# Fitting a nanobody to the helices of HPr

The surface this nanobody covers is mostly helix: two helical stretches and the loop residues just beyond them, with a mix of polar, charged and hydrophobic side chains. It belongs to a bacterial phosphocarrier protein of the HPr family.

Target sequence: MDAAETTLEIKNRLGLHLRAASTLAQALRQFSSAVTLSNGAQQVNARSVTSLMMLGAGQGTKLKVRAEGSDAQEALSALKSLFESRFGEE

Starting nanobody: QVQLQESGGGLVQAGGSLRLSCAASGYTFIILQEGWYRQAPGKEREFVAAISFGGSTDYADSVKGRFTISRDNAKNTVYLQMNSLKPEDTAVYYCAALTLRRGILSRYWGQGTQVTVSS

Computed backbone of the complex, before any changes:
């Protein structure tokens, strides 16, 4: 089983609010790997918008992102790009 | 819509080098990531390398240390420098772009370029 993980930083002003969480979950439709996000205290399924919002991750928050599956490296690479782009917002 | 055109494929002896290019055009939104994938006969398409809008790079384990991805923003072109080529690298190489528009990520593919590595 392929697994990969990295740490990504929330860079958009509003953090992991509804729109950003929805964009993240939608992005994972491109991939088959299971993806979880963790702030150290909580781990959530990245495909669940409700769970993502419950992290309460604001700007500057560093999240551990773990992907498991045959396309794990690809999924993390795409998520890294999405975080760097601030989810297409300020 | 994004249009992607690969070039630079060909036949090369094992141990040799090849440089692939991918020119992007026809888009009105930000490309978040560009990358390379490959597909050998009878196998699934696999990830090779990617470069993000911010310049971060990622590589499949099988190519780390041998392949380098880079981008020339002035030319809207992404390159894959392939060194120390092995027969196992034989495949059709596809350029791909990941875009974001109004909260929707989309992926676009080029037509592919053949790379053949002979022993």
């Amino acid at each position: 089983m392929d697994a990969a993980e990295t740490t990504l930083e929330i860079k958009n002003r509003l953090g992991l609010h509804l729109r950003a969480a929805s964009t993240l979950a939608q992005a994972l439709r491109q991939f088959s790997s299971a993806v979880t996000l963790s702030n150290g205290a909580q781990q959530v399924n990245a495909r669940s918008v409700t769970s993502l919002m419950m992290l309460g991750a604001g700007q500057g928050t560093k999240l551990k992102v773990r992907a498991e599956g045959s396309d794990a490296q690809e999924a993390l690479s795409a998520l890294k790009s999405l975080f760097e782009s601030r989810f297409g917002e300020e | 819509q994004v249009q992607l055109q690969e070039s630079g494929g060909g036949l090369v002896q094992a141990g040799g080098s090849l440089r692939l290019s991918c020119a992007a055009s026809g888009y009105t939104f930000i490309i978040l990531q560009e990358g390379w994938y490959r597909q050998a006969p009878g196998k699934e398409r696999e990830f090779v390398a990617a470069i993000s809008f911010g310049g971060s790079t990622d590589y499949a384990d099988s190519v780390k240390g041998r392949f380098t991805i880079s981008r020339d923003n002035a030319k809207n072109t992404v390159y894959l420098q392939m060194n120390s080529l092995k027969p196992e690298d034989t495949a059709v190489y596809y350029c791909a772009a990941l875009t974001l528009r109004r909260g929707i990520l989309s992926r676009y593919w080029g037509q592919g370029t053949q790379v053949t590595v002979s022993s």

Every structure and binding outcome here comes from a computer prediction, and none from a laboratory measurement.

Each variant makes one or two replacements in the parent sequence, meaning the best nanobody so far, and is compared with it. Residues are numbered sequentially along each chain, without an antibody numbering scheme. CDR1, CDR2 and CDR3 are the nanobody's variable loops, and the framework is the scaffold that holds them.

## 1. What does leucine 100 to isoleucine do?

Leu100, in CDR3, rests against the target's Phe87.

Result: The replacement is predicted to destabilize the complex severely. Ile100 only grazes target Thr23, Leu82 and Phe87, and nanobody Gln33 and Leu105 each lose a hydrogen bond, although other contacts form. Isoleucine branches closer to the backbone than leucine, which may keep it from settling against the aromatic ring.

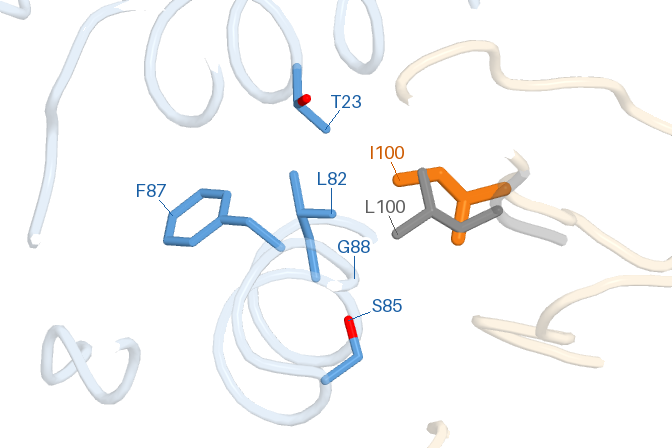
Leucine 100 (gray) to isoleucine (orange), with target Thr23, Leu82, Ser85, Phe87 and Gly88 in blue. In every panel, a dashed line is a polar contact in that particular model; the discussion ignores those that don't recur across predictions.

## 2. What happens with phenylalanine 53 to alanine?

Phe53 sits in CDR2 and has no lasting contact with the target.

Result: This variant is predicted to stabilize the complex, and it becomes the parent sequence. Ala53 makes no lasting contact either, so the contacts do not explain the gain.

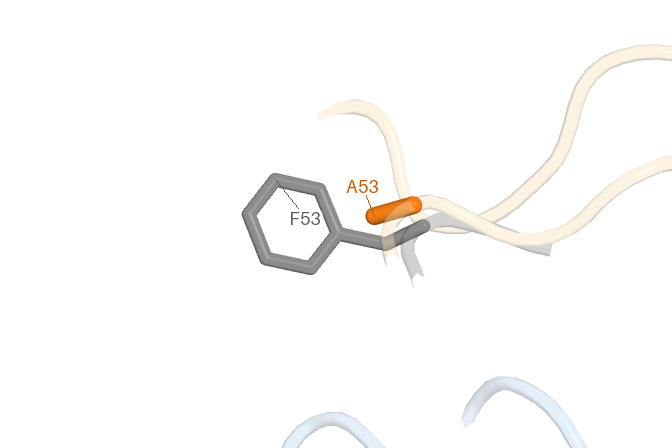
Phenylalanine 53 to alanine, with no target residue near enough to draw.

## 3. How does serine 52 to proline fare?

Ser52, also in CDR2, forms a hydrogen bond with target Glu84.

Result: Proline is predicted to be damaging. It only brushes target Ser81 and Glu84, while the backbone of nanobody Ser56 picks up a hydrogen bond to target Lys80. Proline has no hydroxyl to offer a carboxylate and restricts the loop's shape, and either could account for the loss.

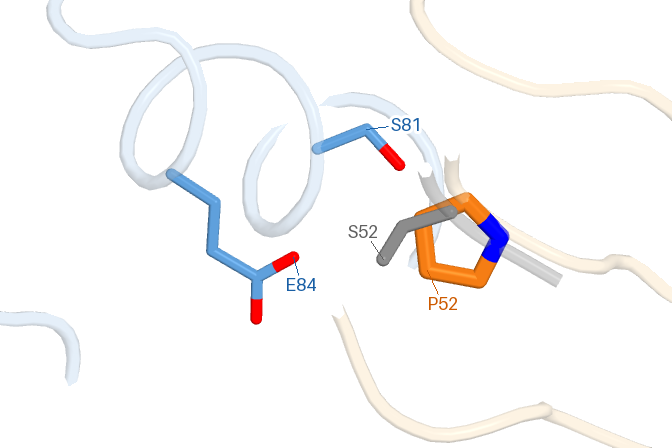
Serine 52 to proline, beside target Ser81 and Glu84.

## 4. What does isoleucine 104 to leucine do?

Ile104, in CDR3, lies against target Gln26.

Result: The replacement is predicted to be tolerated, with no clear change, so the parent sequence keeps isoleucine. Leu104 touches the same glutamine, suggesting that this contact accepts either branching pattern.

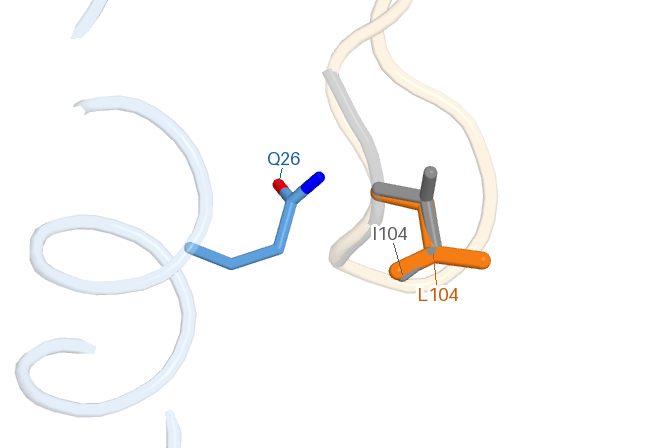
Isoleucine 104 to leucine, next to target Gln26.

## 5. What about serine 52 to proline with serine 56 to arginine?

In the current parent sequence, these CDR2 serines both make hydrogen bonds: Ser52 to target Glu84, and Ser56 to target Lys80.

Result: Together they are predicted to be highly damaging. Both bonds disappear, Pro52 scarcely reaches target Ser81, and Arg56 finds no steady partner. Two CDR3 packing contacts also go. Proline alone costs less, so arginine probably adds harm, perhaps by bringing a bulky positive group near the target's lysine.

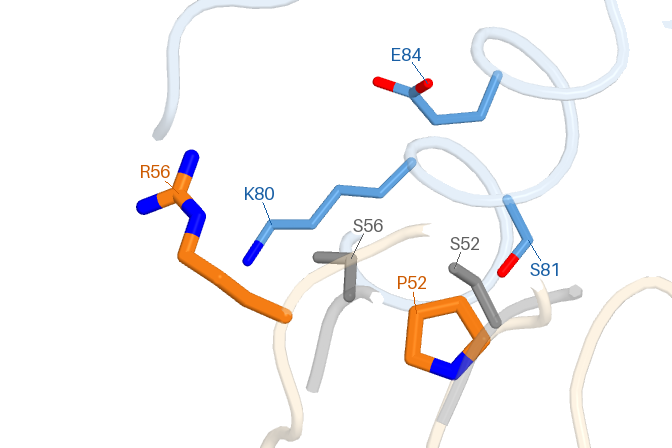
Serine 52 to proline and serine 56 to arginine, with target Lys80, Ser81 and Glu84.

## 6. How does alanine 50 to tyrosine fare?

Ala50, in CDR2, makes only glancing contact with target Ser77.

Result: Tyrosine is predicted to destabilize the complex greatly. It does press against that serine, but nanobody Asp58 loses both its hydrogen bond and its packing there, and nanobody Ser56 loses its bond to target Lys80. The large ring seems to crowd out a polar network worth more than the contact it adds.

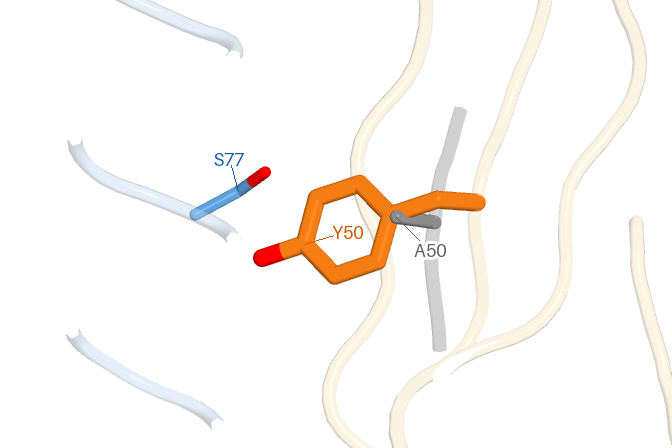
Alanine 50 to tyrosine, beside target Ser77.

## 7. What happens with leucine 32 to isoleucine?

Leu32, in CDR1, makes a hydrophobic contact with target Leu82.

Result: Isoleucine is predicted to be advantageous and is carried forward. Ile32 spans target Ser81, Leu82 and Ser85, and its neighbor Gln33 also settles against target Ser81. Nanobody Ser56 switches its hydrogen bond from target Lys80 to Glu84, while Leu105 in CDR3 loses its packing with target Gln30. Branching near the backbone may suit the contour of this helix.

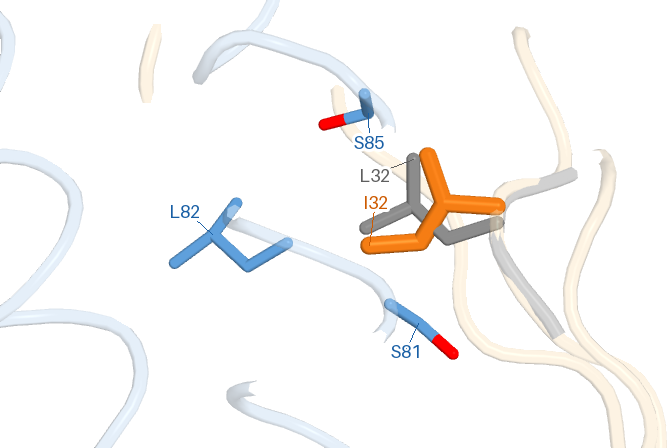
Leucine 32 to isoleucine, with target Ser81, Leu82 and Ser85.

## 8. What does arginine 107 to glutamate do?

Arg107, in CDR3, forms a salt bridge with target Glu74 and leans on target Phe31.

Result: Reversing the charge is predicted to be severely damaging. The nanobody adopts a different pose, in which Glu107 touches target Asn45 and hydrogen bonds to target Ser51. In the original pose two negative side chains would face each other, a likely cause of the move.

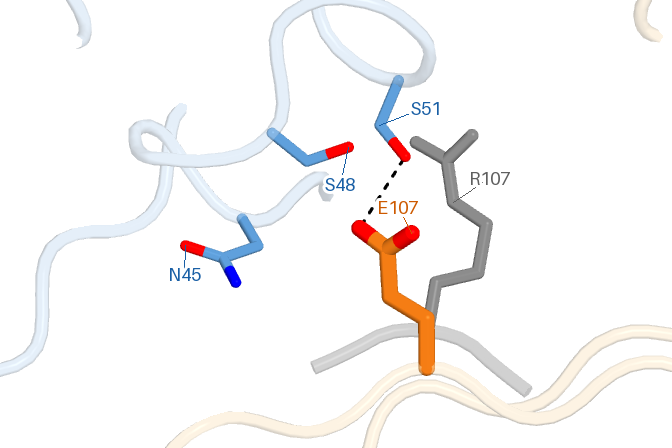
Arginine 107 to glutamate, with the old nanobody laid onto the new pose near target Asn45, Ser48 and Ser51.

## 9. What about leucine 98 to valine with arginine 107 to isoleucine?

Both positions are in CDR3. Leu98 covers target Ala78, while Arg107 engages target Glu74 and Phe31.

Result: The pair is predicted to destabilize the complex sharply. Val98 has no lasting contact, and Ile107 lies against target Gln30. Target Glu74 loses both the salt bridge and its hydrogen bond from framework Tyr37. Depriving that charge of partners is plausibly costly, though the shorter side chain at 98 may share the blame.

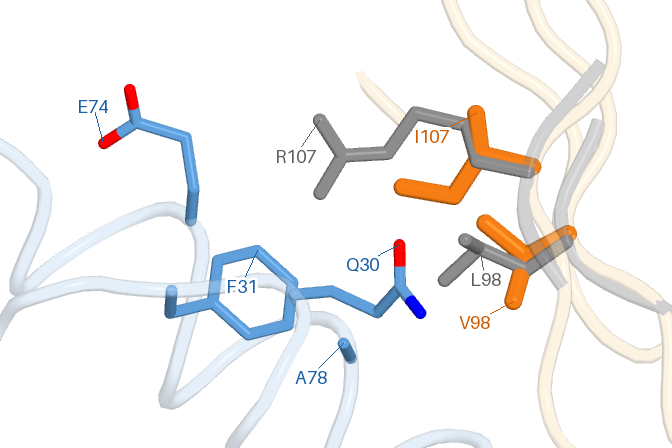
Leucine 98 to valine and arginine 107 to isoleucine, with target Gln30, Phe31, Glu74 and Ala78.

## 10. What about isoleucine 30 to serine with leucine 98 to phenylalanine?

Ile30, in CDR1, has no steady partner on the target. Leu98, in CDR3, rests on target Ala78.

Result: This combination is predicted to stabilize the complex, and both replacements enter the parent sequence. Phe98 reaches target Gln30 and Phe31 as well as Ala78, while nanobody Ser30 makes no lasting contact. The backbone of nanobody Thr57 gains a hydrogen bond to target Lys80. Broader packing or a more polar CDR1 could help, but this variant cannot separate the two.

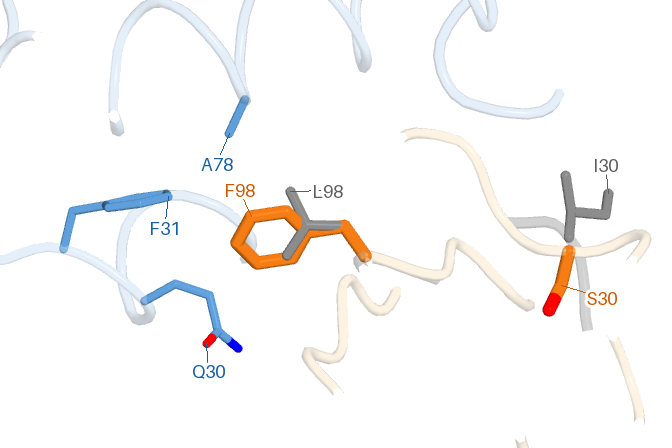
Isoleucine 30 to serine and leucine 98 to phenylalanine, with target Gln30, Phe31 and Ala78.

## 11. How does isoleucine 32 to leucine fare?

Ile32, in CDR1, lies across target Ser81, Leu82 and Ser85.

Result: Leucine is predicted to be damaging. It touches the same three residues, but nanobody Gln33 no longer nestles against target Ser81. This mirrors variant 7 and suggests that isoleucine helps partly by positioning its neighbor.

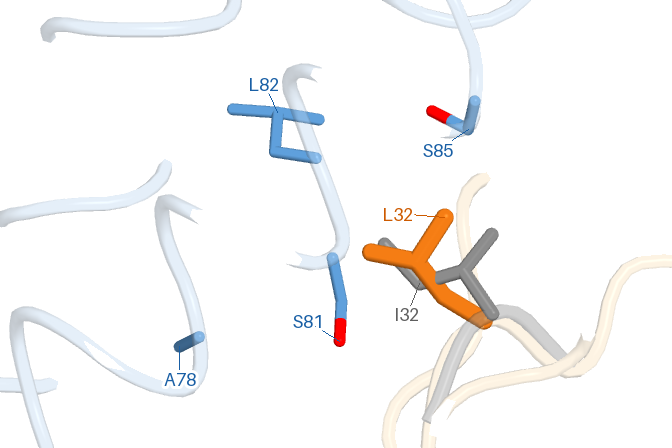
Isoleucine 32 to leucine, with target Ala78, Ser81, Leu82 and Ser85.

## 12. What about serine 30 to phenylalanine with isoleucine 32 to leucine?

Within CDR1, Ser30 has no regular target contact, while Ile32 meets target Ser81, Leu82 and Ser85.

Result: The double replacement is predicted to be highly damaging. Leu32 misses target Ser85, and CDR3 loses contacts with target Gln26, Gln30 and Leu82. The drop exceeds that for leucine alone, which implicates nanobody Phe30. It makes no steady target contact, so its effect is presumably indirect.

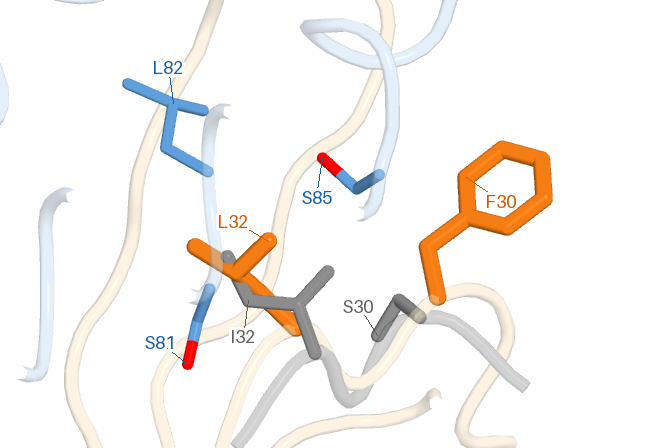
Serine 30 to phenylalanine and isoleucine 32 to leucine, with target Ser81, Leu82 and Ser85.

## 13. What does leucine 105 to asparagine do?

Leu105, in CDR3, sits on target Ala27, and its backbone hydrogen bonds to target Gln26 and Gln30.

Result: Asparagine is predicted to destabilize the complex. It keeps those contacts and adds hydrogen bonds to target Gln26 and the backbone of target Thr23. However, nanobody Ile32, Phe98 and Leu100 each lose a packing contact, though Leu100 gains another. The new bonds may not repay the cost of looser packing and of taking an amide out of water.

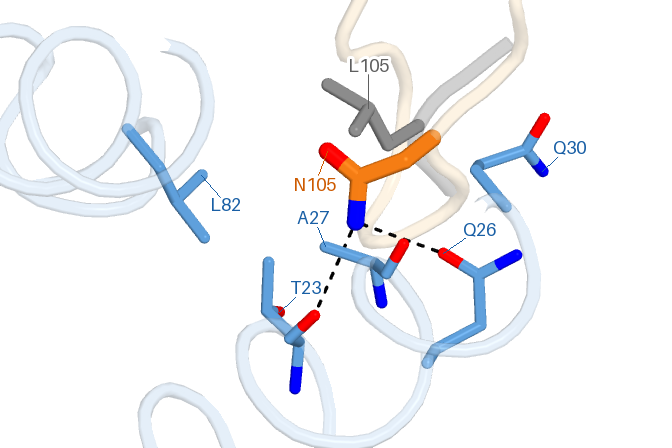
Leucine 105 to asparagine, with target Thr23, Gln26, Ala27, Gln30 and Leu82.

## 14. What about glutamate 34 to methionine with phenylalanine 98 to tyrosine?

Glu34, in CDR1, has no lasting target contact. Phe98, in CDR3, covers target Gln30, Phe31 and Ala78.

Result: The pair is predicted to be tolerated, with little net effect, and the parent sequence stays. Met34 finds no steady partner, Tyr98 retains target Phe31 and Ala78 but not Gln30, and framework Phe47 gains contact with target Ser77. The two rings probably do much the same job.

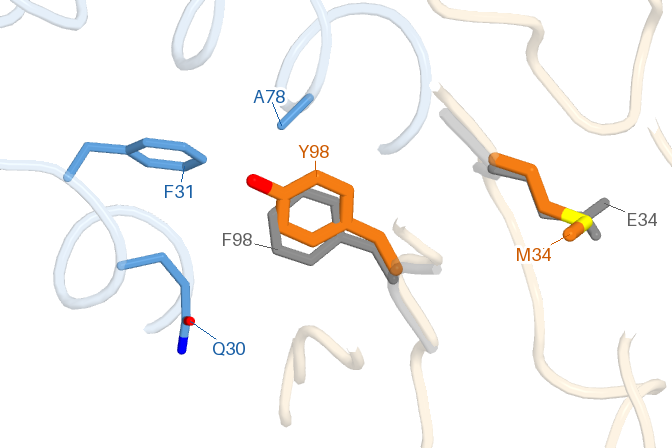
Glutamate 34 to methionine and phenylalanine 98 to tyrosine, with target Gln30, Phe31 and Ala78.

## 15. What about glutamine 33 to tyrosine with serine 106 to asparagine?

Gln33, in CDR1, hydrogen bonds to the backbone and side chain of target Ser77, and both bonds to and rests against target Ser81. Ser106, in CDR3, skims target Gln30.

Result: These replacements are predicted to destabilize the complex severely. Tyr33 lies over target Ser77, Ala78 and Ser81 without those hydrogen bonds, and Asn106 has no steady contact. Nanobody Thr57 and Phe98 each lose a contact, while Phe47 and Arg107 each gain one. Losing glutamine's bonds is a plausible cause, but neither replacement is tested alone.

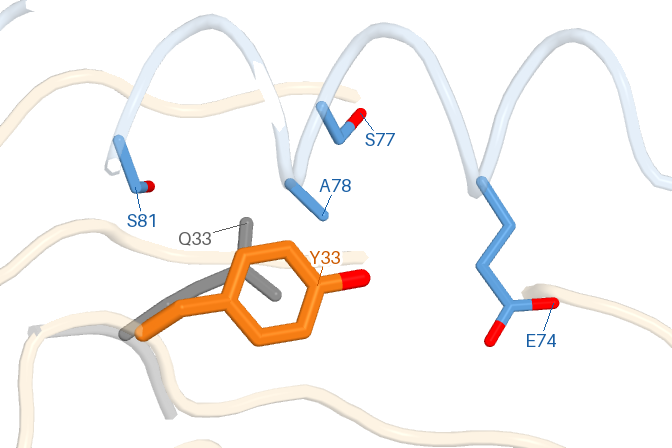
Glutamine 33 to tyrosine, with target Glu74, Ser77, Ala78 and Ser81.

## 16. What does leucine 100 to isoleucine do in this parent sequence?

Leu100, in CDR3, now touches target Leu82 as well as Phe87.

Result: Isoleucine is again predicted to be damaging, though less so than in variant 1. It meets target Thr23, Phe87 and Gly88 but leaves Leu82, and other nanobody residues lose contacts with target Gln26, Gln30 and Ser81. Leucine's shape appears to seat the loop better in both backgrounds.

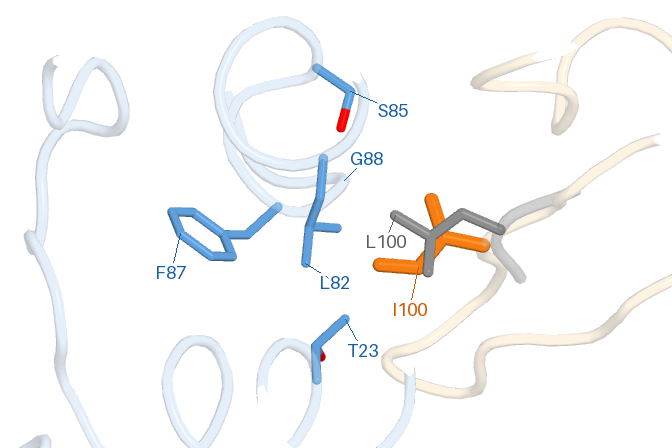
Leucine 100 to isoleucine, with target Thr23, Leu82, Ser85, Phe87 and Gly88.

## 17. How does phenylalanine 98 to leucine fare?

The ring of Phe98, in CDR3, spans target Gln30, Phe31 and Ala78.

Result: Leucine is predicted to be tolerated, leaving the complex about as stable, and the parent sequence keeps phenylalanine. Leu98 touches only target Ala78, so the ring's extra contacts seem to add little. By inference, nanobody Ser30 may account for much of the gain in variant 10.

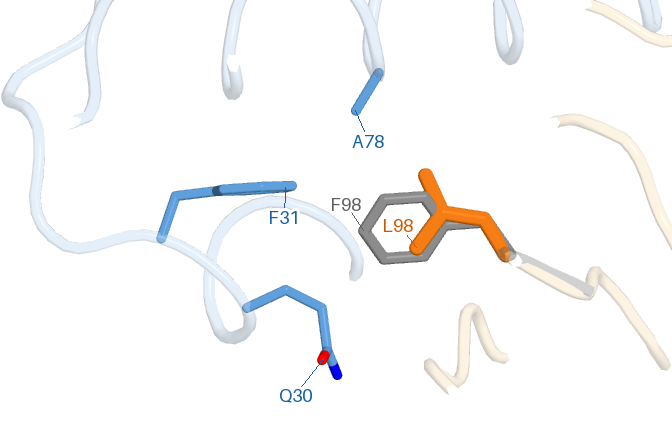
Phenylalanine 98 to leucine, with target Gln30, Phe31 and Ala78.

## What this target wants from a binder

The best design overall is variant 10: QVQLQESGGGLVQAGGSLRLSCAASGYTFSIIQEGWYRQAPGKEREFVAAISAGGSTDYADSVKGRFTISRDNAKNTVYLQMNSLKPEDTAVYYCAAFTLRRGILSRYWGQGTQVTVSS

It carries isoleucine 30 to serine, leucine 32 to isoleucine, phenylalanine 53 to alanine and leucine 98 to phenylalanine. Together these are predicted to stabilize the complex greatly relative to the start, and the interface is modelled with confidence.

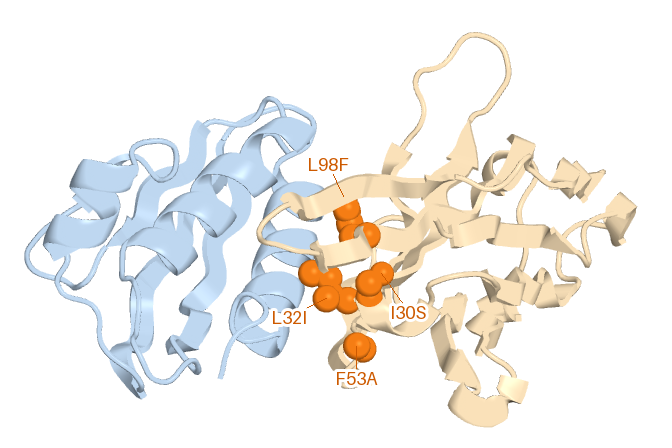
The whole final complex, with the target in pale blue, the nanobody in pale orange and side chains that differ from the start as orange spheres.

The predictions favor matched polar partners along the target helix that includes Glu74 and Glu84. Target Glu74 takes a positive charge from nanobody Arg107, supported by framework Tyr37 and Phe47. The amide of nanobody Gln33 bonds to target Ser77 and Ser81. In CDR2, Asp58 pairs with target Ser77 and Lys80, while the small hydroxyl side chains of nanobody Ser52 and Ser56 meet target Glu84.

Beside that network, the predictions favor hydrophobic nanobody side chains of particular shapes: isoleucine at 32, and leucine at 100 and 105. Position 104 accepts isoleucine or leucine, and 98 accepts phenylalanine, leucine or, in the one pairing tried, tyrosine. Small residues appear preferable at 30 and 53, although neither holds a steady target contact.

The models argue against giving up the positive charge at 107, putting proline at 52 or crowding position 50 with a large ring. Less directly, they disfavor arginine at 56 and aromatic rings at 30 and 33. On this surface, an added contact is expected to be a poor trade when it disturbs the hydrogen bonds and packing around it.